# Fitting a helical minibinder to a coiled-coil hairpin protein

The target is a CT398-like coiled coil hairpin domain-containing protein from Arcanobacterium, possibly one domain of it: MAQAPREHQLQLLEVARLDAQLAKIRSQMRNHHLRAEISAVEAKLLELNNDAQRKRSELSKTEDDAAVAQERLASLEEKVRAKDERLNAGVGMDSRELLALQAEIETGRAQISELEDTQFDLLETSELLEKQLAHIDSDINECAKNKADLESELAQDLAELESESTRISEQRLEIFTPLASALQEAYERARTSGGIAVIALHHNGESTGGVALSPIEVAAVKAHDPDDIYISEDYDCVVVLLDA

The starting design is a 94-residue minibinder: GREMSDEDRARAEALYQQIKQILSIYGRLDYLAQETVDQAEFARLMARMERLLAQLERLIGEFAEVAKDDDFKRRLDRVQSNLAVFRERFRELL

This is the structural model for those sequences.
Amino acid sequence: MAQAPREHQLQLLEVARLDAQLAKIRSQMRNHHLRAEISAVEAKLLELNNDAQRKRSELSKTEDDAAVAQERLASLEEKVRAKDERLNAGVGMDSRELLALQAEIETGRAQISELEDTQFDLLETSELLEKQLAHIDSDINECAKNKADLESELAQDLAELESESTRISEQRLEIFTPLASALQEAYERARTSGGIAVIALHHNGESTGGVALSPIEVAAVKAHDPDDIYISEDYDCVVVLLDA
Amino acid sequence: GREMSDEDRARAEALYQQIKQILSIYGRLDYLAQETVDQAEFARLMARMERLLAQLERLIGEFAEVAKDDDFKRRLDRVQSNLAVFRERFRELL
């Protein structure tokens, strides 16, 4: 039967307490409440950036359409101007030719008016999109500042948790390293297997961790040599009998 | 009752070994979940652990139906206690 001084076995309970504190700190770092807030701000930033990108694409298309309309308008204005000059000269044309030219000019002017209306609408749309983009950019800057502030607060809190974790790890090392090697091996085997790492048993039969030892094991623990390491059959971990 | 057929004993023993194996796997996942600070890794481990808890509950229920003698009833109490511990620790990890 593996042995360890009873004093070492009692100190294993302190190691377990420190390991529980370290696990709690890791949980606090992992599940820090600011992480959800930062994630929400990131989601808002993504939404704003997507909105901005959509509006930039609309603006680019609107500007392209306006450039095409302006080019078509200039071309059509030149054609109507040339026909108007030909009509005003009037020399050598019969009444059928003059009426046809007049109809062509009327059609051209209607097309010019339609293009001018289209161009005005495109310019209004462009101005609206530019104002909306400026507003979205302002919202992006505000959210980015909020995110940076939250990230700075989180970093500070995590640094404090890390410092406390380091302090506790150093305490654990000082207590654990001198313990009998058989005791270290039994504790670490149980702990790294995800089981109960150690059970403290009161003389009244009550035990730690919300678990109950069988009456047979309770009796066996009470009867064993205090310097023998008792391993529970049910939980595969060290059982330490507390002082009366 | 108090007596078990040879067939019931064989089934109870097979169920017990399956339960022990899954408890062992769950324990390793629980340890890894407590050790990681990576949220994505933690979520993956918790999903696997949740599926194993459901499997354990089903298998322990089947074991209870056949575990009739004192020895198998004692083993049933052990695995029920271990499941209860793991369910509480799972709840605490959430």

On the target, the site combines helical residues, including Arg26, Arg30, Arg191 and Thr192, with loops around Gly194 and Asp234. The binder's helix 1, the following loop and helix 2 meet the arginine-rich part, while helix 3 faces the target's loops. All structures and binding effects described here are inferred by computation, not measured.

## Helix 3 and the glycine loop

The first trial makes the substitution R89Q in helix 3, and predicted affinity is higher. Arg89 hydrogen-bonds to the backbone of target Gly194, whereas Gln89 only grazes Gly195 and Ile196. Elsewhere, binder Arg78 gains a salt bridge to target Glu233, and binder Val85 settles against target Tyr235, so the benefit may come from a better seating of the helix. This design becomes the incumbent, the best so far and the basis for further substitutions.

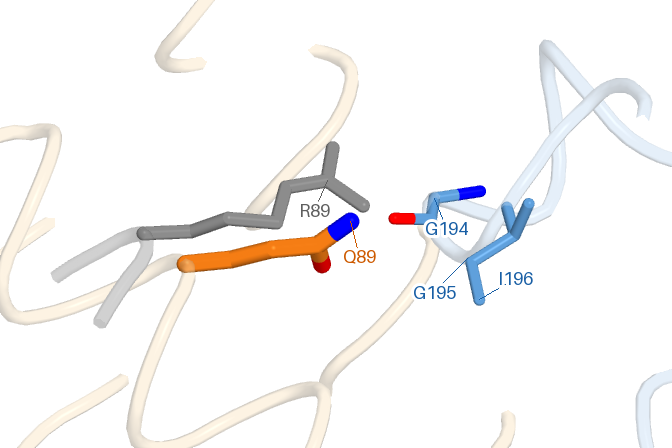
R89Q beside target Gly194, Gly195 and Ile196, with the old side chain gray, the new one orange and target residues blue. The close-ups each come from a single predicted structure, whose polar contacts are dashed; the description keeps to bonds found in a majority of the models.

F86W, one turn away, ranks worse. Phe86 rests on target Gly195, and the larger tryptophan reaches Gly194 too, but the contacts just gained by binder Arg78 and Val85 disappear. The extra bulk may displace the helix, and Phe86 stays.

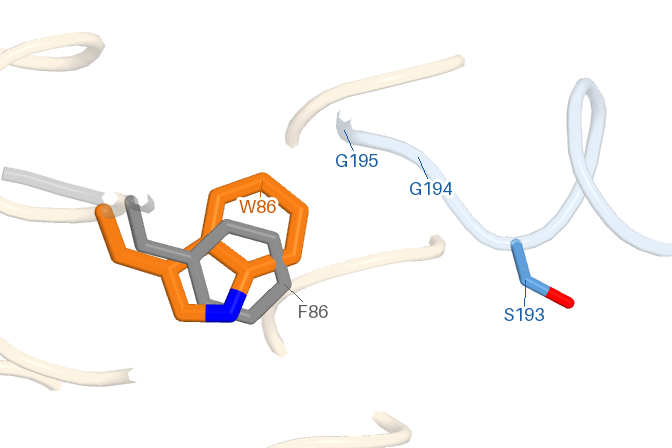
F86W beside target Ser193, Gly194 and Gly195.

Pairing V85S with F86R gives a predicted loss. Serine gives up valine's packing against target Ile196 and Tyr235, while arginine trades the ring's contact with target Gly195 for a hydrogen bond to the Gly194 backbone. Binder Arg78 and Asn82 also lose contacts with target Asp234. Reduced nonpolar packing is a plausible cause, though the blame cannot be divided, and neither substitution is kept.

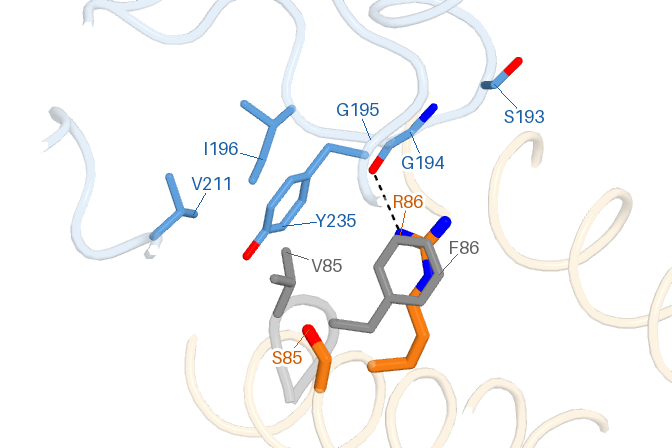
V85S and F86R with target Gly194, Gly195, Ile196 and Tyr235.

## The edges of the interface

Q34T, at the end of helix 1, leaves predicted affinity about the same and is not adopted. Both residues hydrogen-bond to target Arg26 through their own backbone, which probably explains the tolerance.

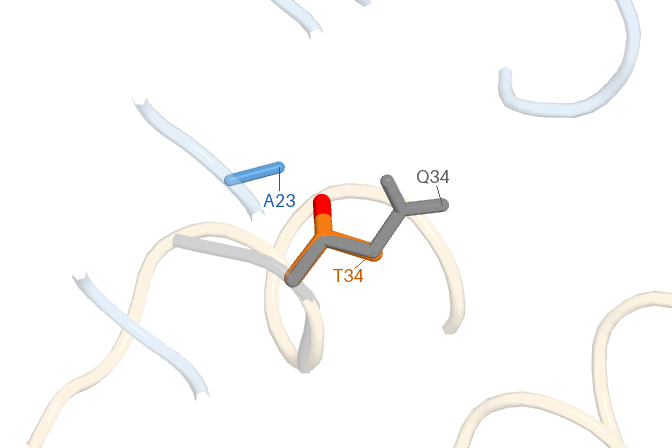
Q34T near target Ala23.

In helix 3, D77W is predicted to be helpful. Asp77 has no lasting contact with the target, but tryptophan lies against target Asp234. The broad indole probably buries more surface, and removing a negative charge near an acidic loop may also help. Trp77 joins the incumbent.

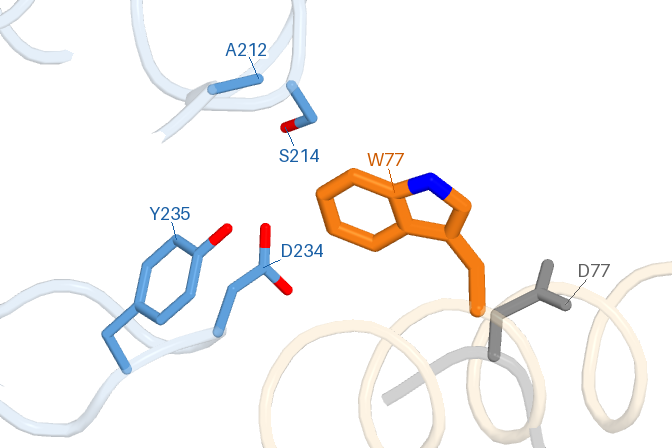
D77W with target Ala212, Ser214, Asp234 and Tyr235.

At the far end of that helix, L93Q ranks about the same. Leucine merely brushes target Arg30, and glutamine finds no consistent partner, suggesting a peripheral position. Binder Arg78 gains packing with target Glu233, while binder Val37 loses it with target Met29. The incumbent keeps Leu93.

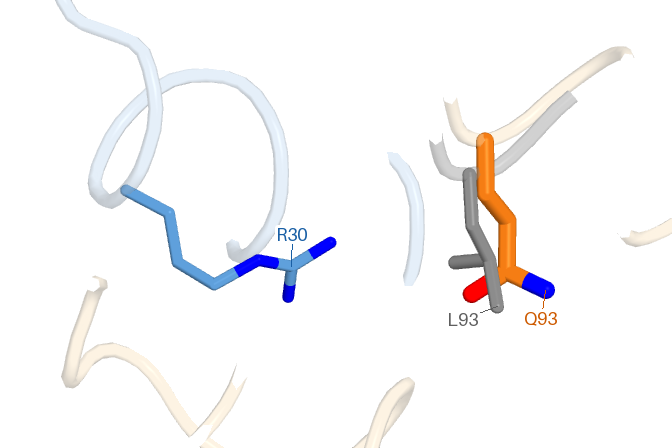
L93Q near target Arg30.

## Helix 1 against target Arg191 and Thr192

The next trial combines R28E and Y31A in helix 1, and it ranks far worse. Binder residue 28 only skims target Thr192 and Ser193 in either form. Tyr31, however, lies against target Arg191 and Thr192, and alanine reaches only Thr192. Binder Arg78 gains packing with target Glu233, to little avail. The missing ring is the likelier cause, although the charge reversal may contribute, and both substitutions are dropped.

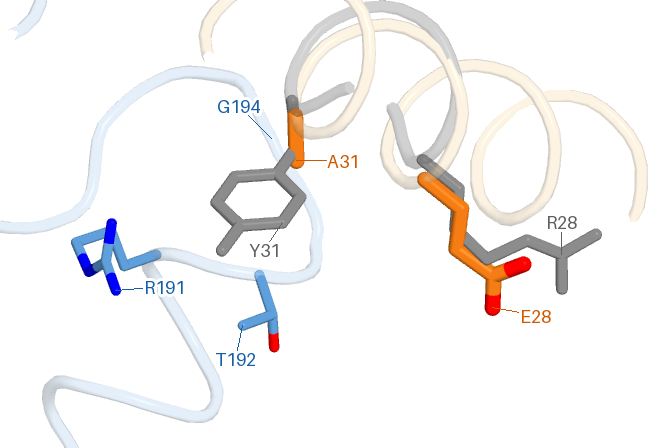
R28E and Y31A with target Arg191, Thr192 and Gly194.

Y31Q alone brings a large predicted loss. The modelled binding arrangement becomes too uncertain to assign contacts to the glutamine. Tyrosine offers a flat aromatic face of the kind that suits an arginine, and neither a methyl group nor a flexible amide appears to replace it. Tyr31 is retained.

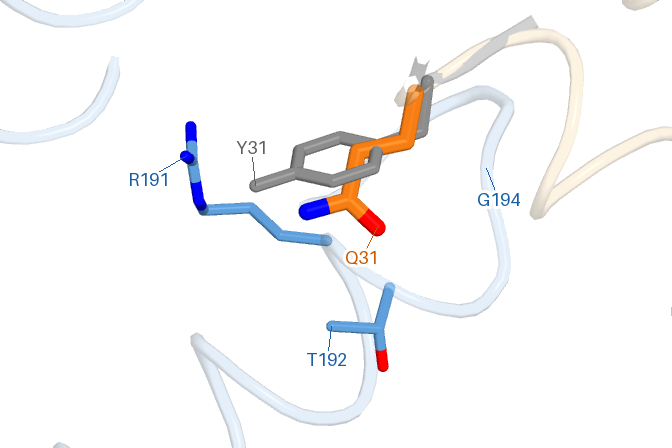
Y31Q with target Arg191, Thr192 and Gly194.

## Along helix 1 and into the loop

Together, R9E in helix 1 and V37I in the loop are predicted to be harmless, without a gain. Binder residue 9 does not engage the target with either charge, and isoleucine touches target Arg26 and Met29 just as valine does. Neither is carried forward.

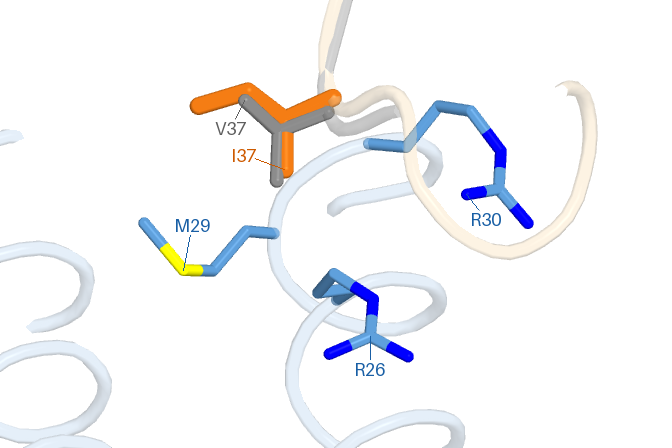
V37I with target Arg26, Met29 and Arg30.

The predicted effect of E13D is neutral. It shortens an acidic side chain in helix 1 that has no stable target partner before or after, and the incumbent stands.

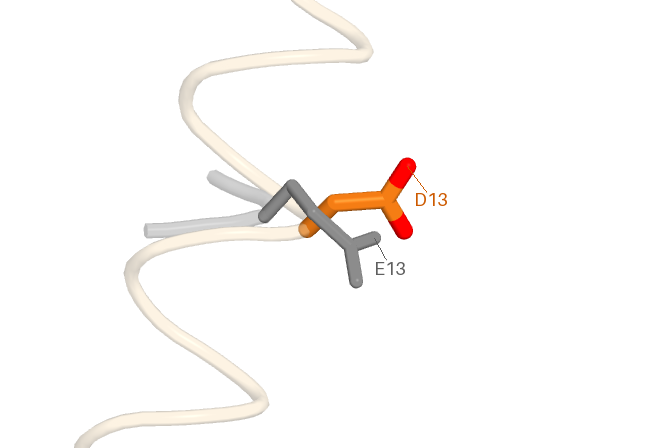
E13D, with no target residue near enough to draw.

Q34T, now tried with Trp77 present, again ranks about level. Threonine preserves the backbone hydrogen bond to target Arg26 and adds packing against Ala23. An extra contact need not raise predicted affinity, and Gln34 remains.

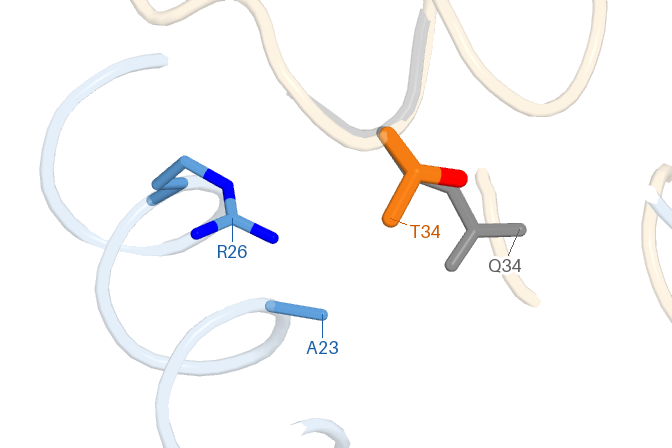
Q34T with target Ala23 and Arg26.

With V37M in the loop, predicted affinity is essentially unchanged. Like valine and isoleucine, methionine rests against target Arg26 and Met29, so this spot seems to accept nonpolar side chains of several shapes. Val37 stays.

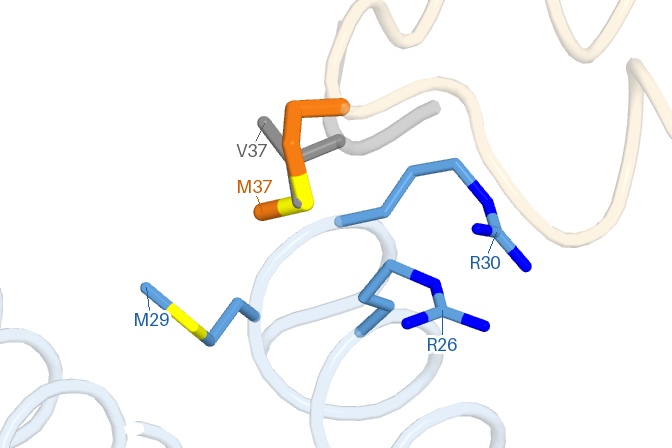
V37M with target Arg26, Met29 and Arg30.

## Helix 1 and the glycine loop

D30L in helix 1 gives neither a predicted gain nor a loss. Aspartate lightly touches target Gly194 and Gly195, and leucine grazes only Gly195, while binder Arg28 gains a hydrogen bond to the backbone of target Thr192. Removing the charge in this way seems insufficient, and leucine is set aside.

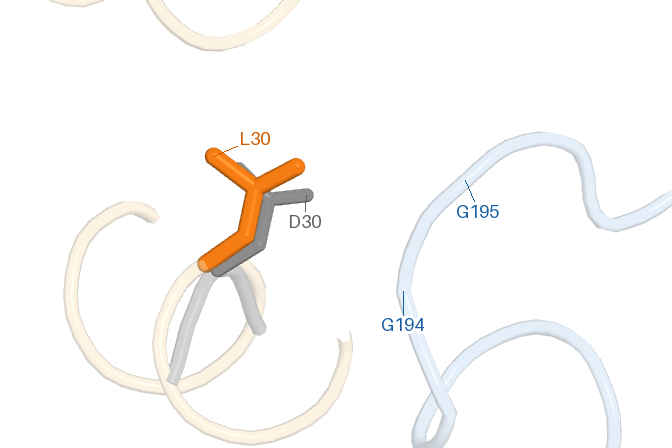
D30L beside target Gly194 and Gly195.

D30N, combined with G61E in helix 2, ranks better. Asparagine turns aspartate's glancing contact into a hydrogen bond with the backbone of target Gly194. Its amide can donate such a bond, which neither a carboxylate nor a leucine side chain can do. Binder Gln89 meanwhile loses the packing and hydrogen bond it has by now formed with target Gly195. Binder residue 61 remains out of steady contact, but replacing glycine may stabilize its helix, so neither substitution can claim the gain alone. Both enter the incumbent.

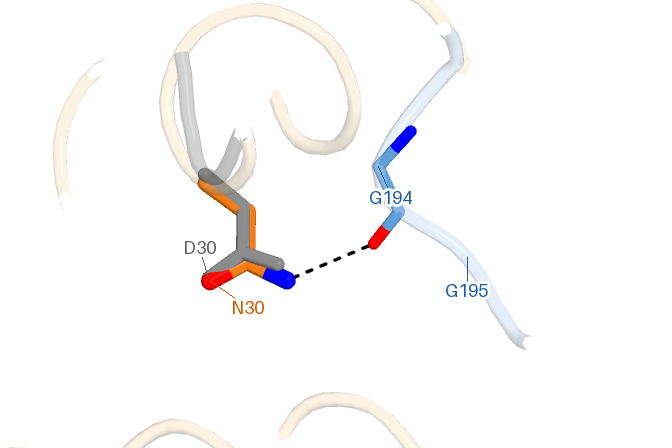
D30N beside target Gly194 and Gly195.

## Helix 3 and the acidic loop

For R78N with N82K, both in helix 3, the predicted effect is negative. Arg78 lies against target Asp234 and forms a salt bridge with it, while Asn82 hydrogen-bonds to that residue's backbone. In the variant, Asn78 bonds to the backbone instead, and Lys82 pairs with target Asp236. The new salt bridge apparently does not replace the original hold on Asp234, though the separate effects are unknown. The incumbent is unchanged.

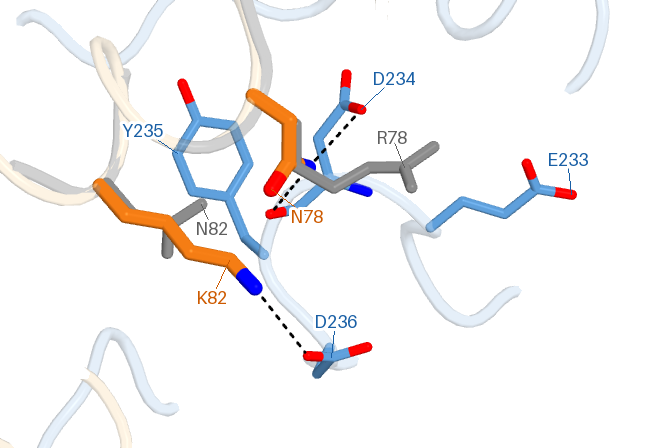
R78N and N82K with target Glu233, Asp234, Tyr235 and Asp236.

## Helix 2 against target Arg30

F42L in helix 2 lowers predicted affinity. Both side chains lean on target Arg30, so the contacts alone do not explain the result. An aromatic face may suit the arginine better than a branched aliphatic group does, and Phe42 is kept. A new contact between binder Trp77 and target Leu213 does not rescue the variant.

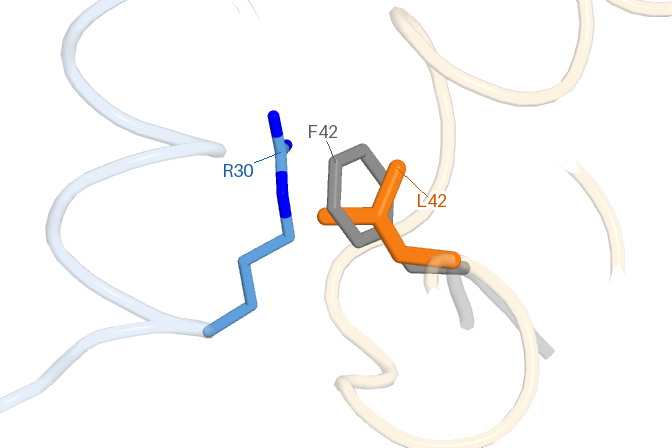
F42L beside target Arg30.

## The whole interface

The best design carries D30N, G61E, D77W and R89Q. It ranks far better than the start, and its interface is predicted with confidence.

Its sequence is: GREMSDEDRARAEALYQQIKQILSIYGRLNYLAQETVDQAEFARLMARMERLLAQLERLIEEFAEVAKDDDFKRRLWRVQSNLAVFREQFRELL

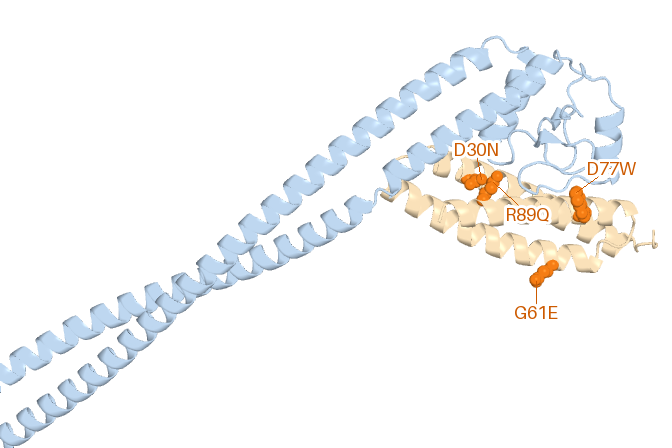
The final complex, with the target pale blue, the binder pale orange and side chains that differ from the start as orange spheres.

Against the target's arginines, the predictions favor aromatic binder residues: above all Tyr31 on Arg191 and Thr192, and also Phe42 on Arg30. Binder Glu35, never varied, adds salt bridges to target Arg26 and Arg191. Nearby, binder position 34 bonds through its backbone and accepts threonine, while position 37 accepts valine, isoleucine or methionine.

At the target's acidic loop, the predictions favor Trp77, Arg78 and Asn82 gathered around Asp234, with the tryptophan also covering target Ala212 and Ser214. At the glycine loop, they favor nonpolar Val85 and Phe86, glutamine over arginine at 89, and an amide at 30, the last supported only together with Glu61. They argue against removing the ring at 31 or 42, enlarging it at 86, making 85 and 86 polar together, or trading the hold on target Asp234 for a neighboring salt bridge.